Interviewer: The target is a YrrS family protein from the Bacillus cereus group, possibly a single domain of it: QEKGSQTNPSWKPIGTEQGAKPEMKFKEGTVDWSEMKKAISYAVDVPESQLIFDFIGNNGNNKAYGNVRDKQSNKKYKVNIDWVENQGWKPASVQVVK

The starting minibinder is: LNLEGVDYKDERQVRRAQREILRETDLEGVVRQLRIVFKRAGLSDQDYNGYKDNLDNIEDKVKKAIALDDEAAKDEVRMKFVVMIGPFAELLQ

Designer: The structures, and every judgement of whether a change helps, harms or preserves binding, are computed rather than measured.

Interviewer: Would the Y51→R variant be a stronger or a weaker candidate for binding?

Designer: Much weaker, the prediction suggests. Y51, on the binder's third helix, rests against the target's F55, a strand residue. With arginine, no reliable complex emerges, perhaps because a charged group suits that aromatic neighbour poorly.

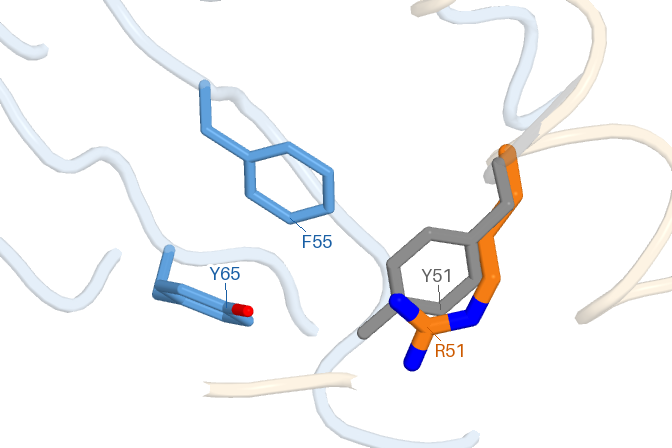
Y51→R overlaid on the parent's pose near target F55 and Y65, with the old side chain gray, the new one orange and target residues blue. These views use one predicted model apiece and draw its polar contacts as dashes; some don't hold up in repeat predictions, and the text doesn't count them.

Interviewer: How do Y51→V and M84→I together alter the way the binder recognises the target?

Designer: Predicted recognition improves. Valine gives up steady contact with the target, while I84, on the fourth helix, touches the target's F55 as methionine did. The binder's P87 now meets that ring too. Compact hydrophobic side chains may let the helices settle around it, though neither replacement can be credited alone. Both enter the parent sequence, the best design so far.

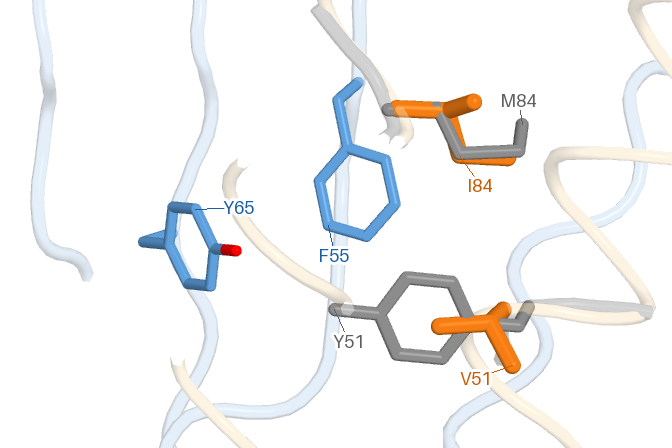
Y51→V and M84→I near target F55 and Y65.

Interviewer: Is M79→E worth making?

Designer: Probably not; binding is predicted to fall. M79, in the fourth helix, only grazes the target's R69. Glutamate brushes R69 and K76 without forming a salt bridge. Elsewhere, the binder's R15 gains a hydrogen bond to the backbone of target K98 but approaches the like-charged K76. The new acid seems to find no real partner, and methionine stays.

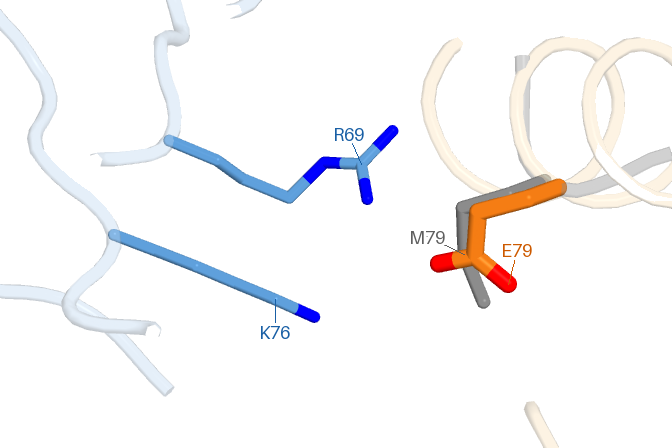
M79→E near target R69 and K76.

Interviewer: Give a verdict on N54→R: tighter, looser or the same?

Designer: Far looser, as modelled. N54, in the third helix, lies against the target's F55 and hydrogen-bonds to the backbone of its I56. The arginine variant has no dependable placement. A short amide suits an exposed strand backbone, and arginine is probably too long to take over.

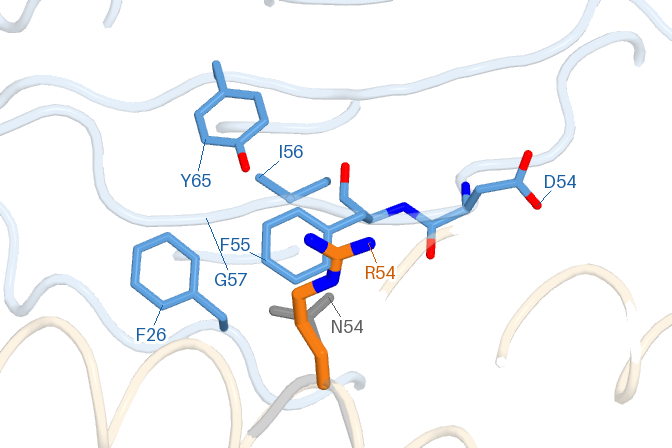
N54→R overlaid on the parent's pose, with target F26, D54, F55, I56 and G57.

Interviewer: Does N57→I strengthen or weaken the complex?

Designer: It is predicted to weaken it greatly. From the third helix, N57 nestles against a target loop, hydrogen-bonding to K27 and to the backbone of F26 and E28. Isoleucine's side chain cannot make such bonds, which may be why no convincing complex forms.

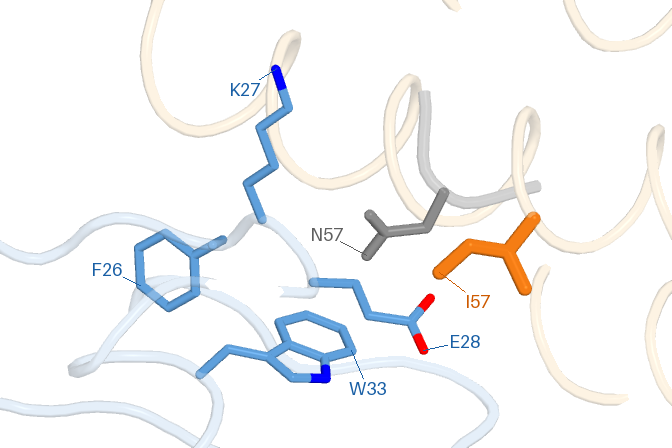
N57→I near target F26, K27, E28 and W33.

Interviewer: Would N57→K make a stronger or a weaker candidate?

Designer: A much weaker one, by prediction, with no trustworthy binding arrangement. Lysine could in principle pair with the target's E28, but it is long and only donates hydrogen bonds. Asparagine both donates and accepts at short range, which the loop backbone seems to require.

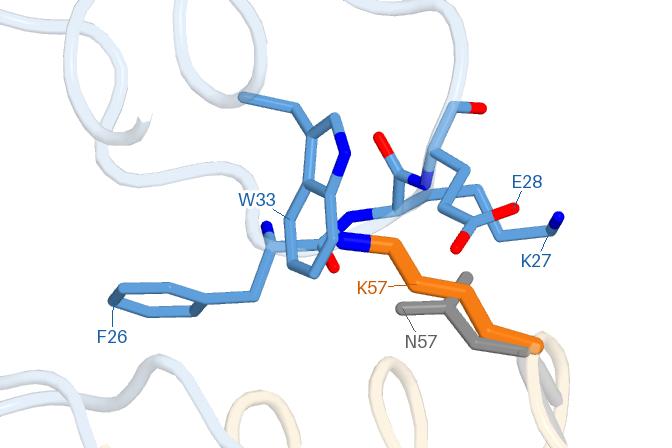
N57→K overlaid on the parent's pose, with target F26, K27, E28 and W33.

Interviewer: How does V83→K affect recognition?

Designer: It improves in the prediction. V83, in the fourth helix, leans on the target's D54. Lysine keeps that contact, and the binder's V51 now reaches the target's F55. A positive charge beside an aspartate is plausibly helpful, although no salt bridge appears and the target's like-charged K76 is close. K83 joins the parent sequence.

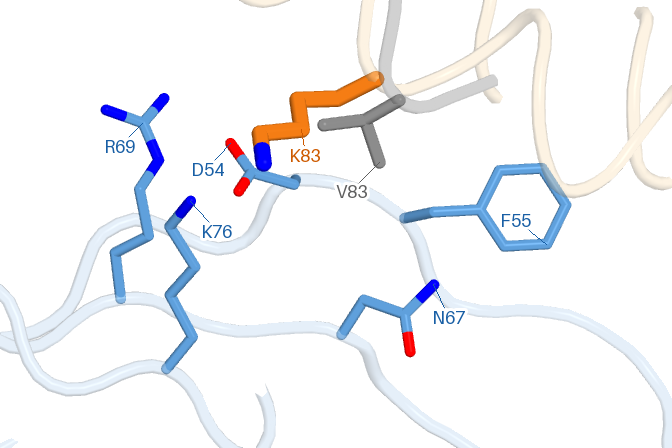
V83→K near target D54, F55, N67, R69 and K76.

Interviewer: What about D53→E? Is it worth it?

Designer: Not for binding; little change is expected. At this third-helix position, either acid hydrogen-bonds to the backbone of target F26 and lies against F26 and K27. The extra length is apparently tolerated without adding anything, so aspartate remains.

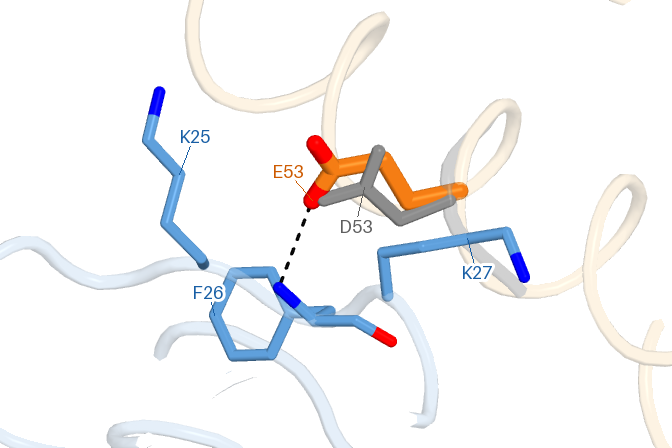
D53→E near target K25, F26 and K27.

Interviewer: What is the verdict on N57→D with E76→D?

Designer: Much looser predicted binding, and no credible placement. Aspartate at 57 keeps asparagine's shape but loses its hydrogen-bond donor and puts a negative charge near the target's E28. Shortening E76, in the fourth helix, could strain its salt bridge with the target's R69. Either or both may be responsible.

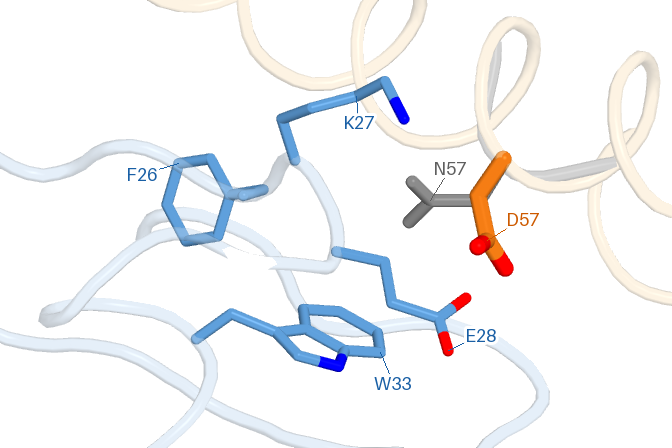
N57→D overlaid on the parent's pose, with target F26, K27, E28 and W33.

Interviewer: Does E76→F strengthen or weaken the complex?

Designer: It weakens the modelled complex severely. The salt bridge to the target's R69 goes, and phenylalanine instead meets target D45 and P47, with the binder in a different pose. The binder's Q46 also loses its hydrogen bond to target N58. The charge pair may help hold the binder in position.

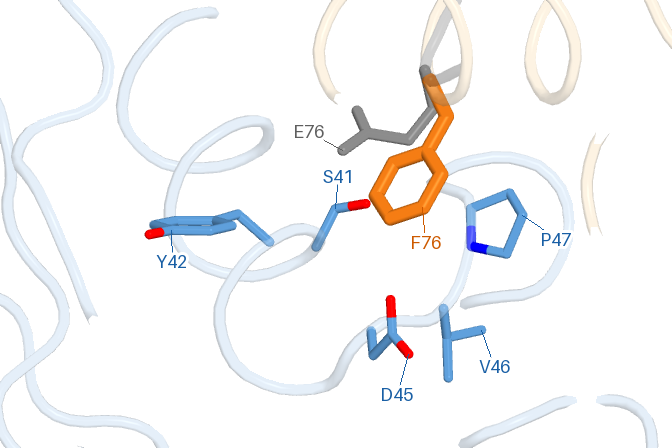
E76→F with the parent overlaid on the new pose, near target S41, Y42, D45, V46 and P47.

Interviewer: Would G50→N with V51→F be a stronger or a weaker candidate?

Designer: Far weaker, according to the prediction. G50, in the third helix, only skims the target's F26. Asparagine reaches target F55, G57 and N58, bonding to the backbone of N58, while F51 touches F55 as valine did. The binder's Q46 trades its bond to N58 for bonds to the target backbone at N58 and G60, and the binder's D53 loses its hold on F26 and K27. The added bulk may lever the helix off that loop, though the replacements cannot be separated.

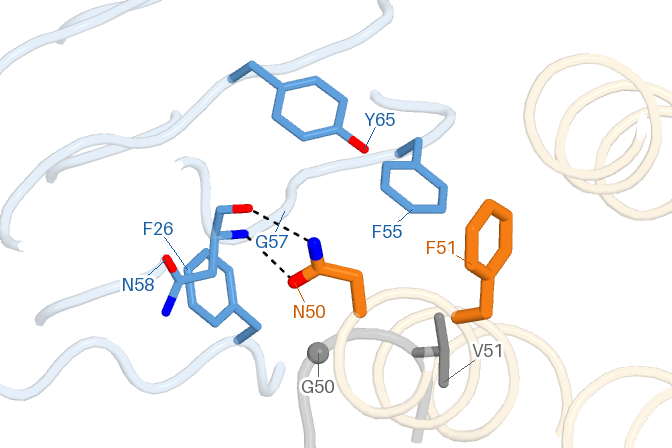
G50→N and V51→F near target F26, F55, G57, N58 and Y65.

Interviewer: How does D56→E alter recognition?

Designer: Computed recognition worsens sharply. D56, in the third helix, sits against the target's K27, and the glutamate variant finds no reliable way to dock. The charge is unchanged, so length may matter, but the contacts do not explain so large a fall.

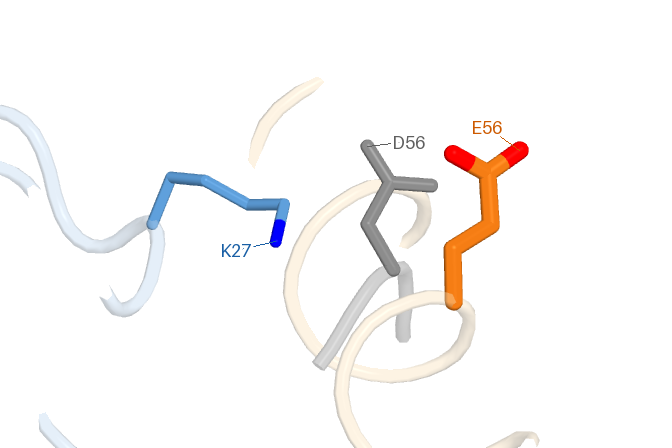
D56→E overlaid on the parent's pose beside target K27.

Interviewer: Is P87→G worth a try?

Designer: Probably not; a large loss of binding is predicted, with no well-defined complex. Proline's ring, in the fourth helix, rests on the target's F55. Glycine removes that nonpolar surface and loosens the backbone, and both effects could contribute.

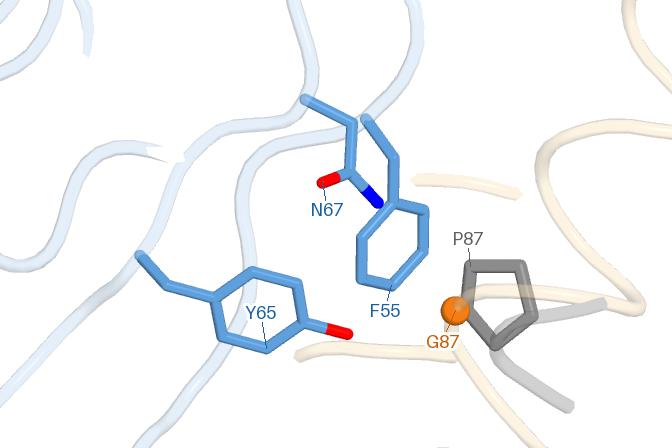
P87→G near target F55, Y65 and N67.

Interviewer: Tighter, looser or the same with K80→E?

Designer: Far looser, in the prediction. K80, also in the fourth helix, is near the target's R69, so reversing its charge looks attractive, yet the variant has no dependable pose. In the starting design, K80 formed a salt bridge with target D54. Glutamate may be repelled by that acid, which already has the binder's E76 nearby.

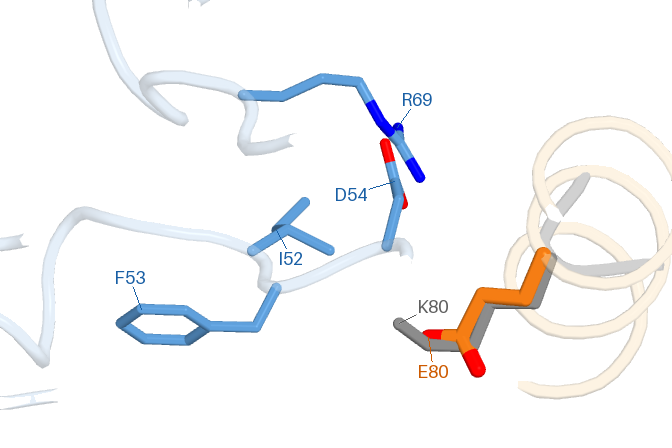
K80→E overlaid on the parent's pose, with target I52, F53, D54 and R69.

Interviewer: Does Q46→W strengthen or weaken the complex?

Designer: Neither, as far as the prediction shows. Q46, in the third helix, touches and hydrogen-bonds to the target's N58. Tryptophan does both and also reaches target M24. The site seems roomy, but the added contact brings no clear benefit, so the parent sequence is unchanged.

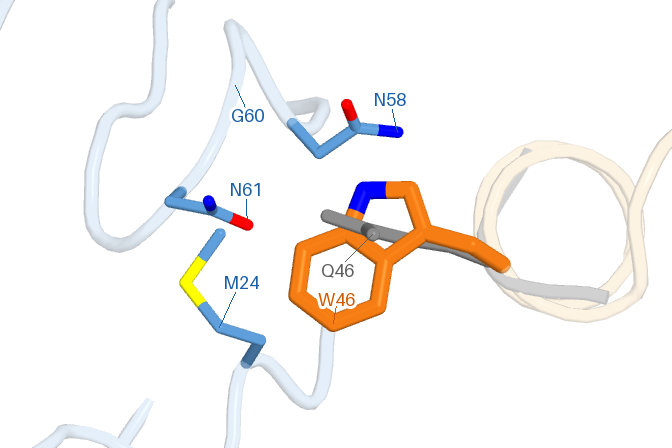
Q46→W near target M24, N58, G60 and N61.

Interviewer: Would E76→L be a stronger or a weaker candidate?

Designer: Weaker, the modelling suggests. Leucine makes no lasting target contact, and the binder's V51 slips away from target F55. Removing the acid relieves a possible repulsion from the target's D54, but as with phenylalanine, losing the salt bridge to R69 appears to cost more.

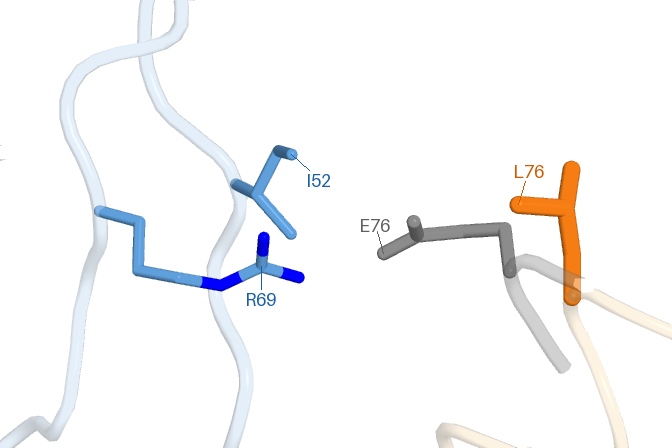
E76→L near target I52 and R69.

Interviewer: What does N57→L do to recognition?

Designer: It is predicted to worsen greatly, leaving no convincing complex. Leucine is close to asparagine in size but cannot bond to the backbone of target F26 and E28. Taken with the other replacements here, that points to a need for both the amide's chemistry and its reach.

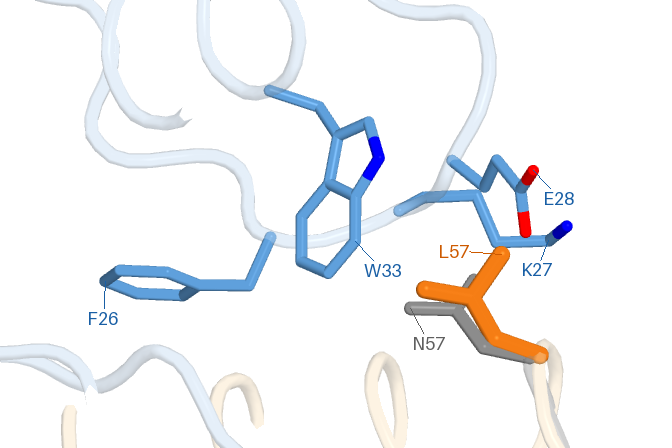
N57→L overlaid on the parent's pose, with target F26, K27, E28 and W33.

Interviewer: And Q46→I, is that worth making?

Designer: Probably, yes. A gain in binding is predicted. Isoleucine stays against the target's N58 without the hydrogen bond that glutamine and tryptophan make, so that bond seems dispensable. A compact nonpolar side chain may fit better, although no new contact accounts for the gain. I46 goes into the parent sequence.

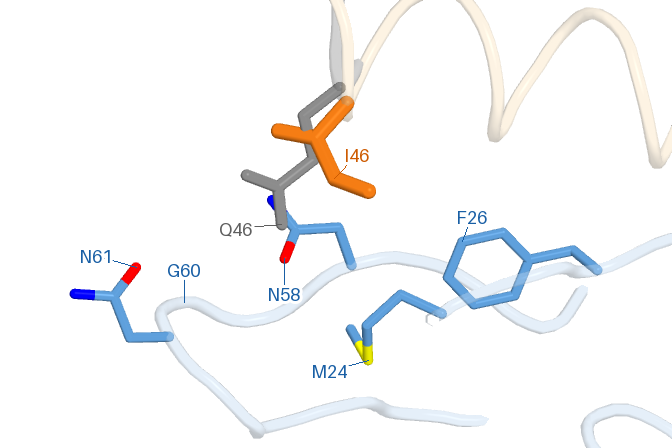
Q46→I near target M24, F26, N58, G60 and N61.

Interviewer: Give a verdict on G50→N with P87→N.

Designer: Much looser, as computed. N50 again meets the target's F55, G57 and N58 and bonds to the backbone of N58. N87 keeps contact with F55 and adds a hydrogen bond to target N67. But the binder's D47 loses its bond to N58, and its D53 again lets go of target F26 and K27. That repeated loss casts suspicion on N50, though no variant tests it alone. The parent sequence stands.

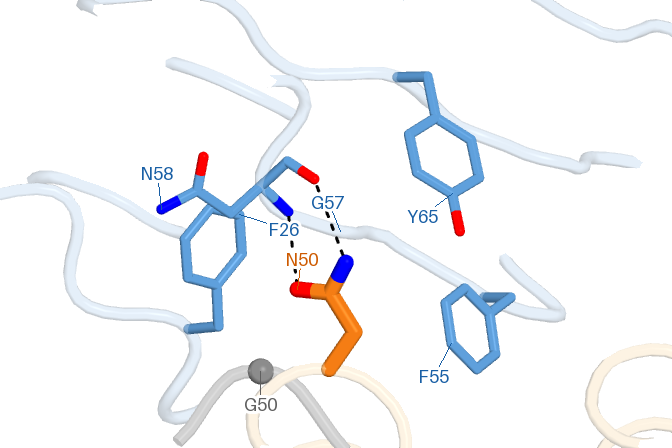
G50→N near target F26, F55, G57, N58 and Y65.

Interviewer: Which design is best overall?

Designer: The one carrying Q46→I, Y51→V, V83→K and M84→I. Its modelled interface is confident, and it is predicted to bind far better than the starting design.

Its sequence is: LNLEGVDYKDERQVRRAQREILRETDLEGVVRQLRIVFKRAGLSDIDYNGVKDNLDNIEDKVKKAIALDDEAAKDEVRMKFVKIIGPFAELLQ

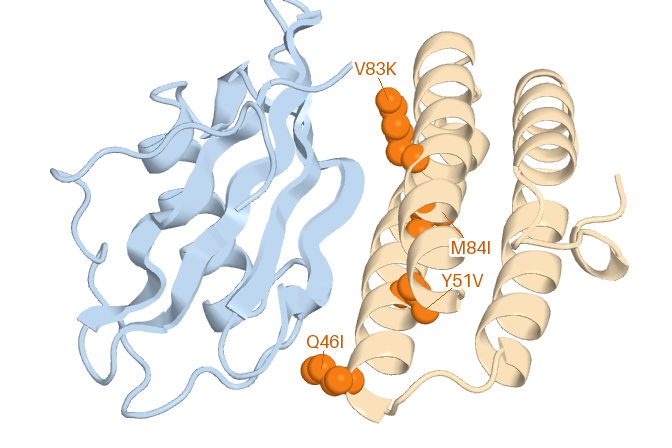
The whole final complex, with the target pale blue, the binder pale orange and the side chains that differ from the start as orange spheres.

Interviewer: What does this target want from a binder?

Designer: The predictions favor compact nonpolar side chains around the target's F55, supplied by V51, I84 and P87, and isoleucine at 46 against the target's N58, with the binder's D47 hydrogen-bonding there. They favor short amides facing exposed backbone: N54 for the strand at target I56, and N57 for the loop from F26 to E28. That loop is also held by either acid at binder position 53, aspartate at 56, and salt bridges from the binder's D60 and K61 to target K27 and E28, though these last positions are untested. On the fourth helix, they favor E76 paired with the target's R69, lysine kept at 80, and lysine at 83 beside the target's D54.

They argue against replacing N54 or N57, lengthening D56, putting arginine at 51, glycine at 87, glutamate at 79 or 80, or a hydrophobic residue at 76. Glycine 50 is probably best left small, since new contacts there come alongside a weaker modelled grip on the loop.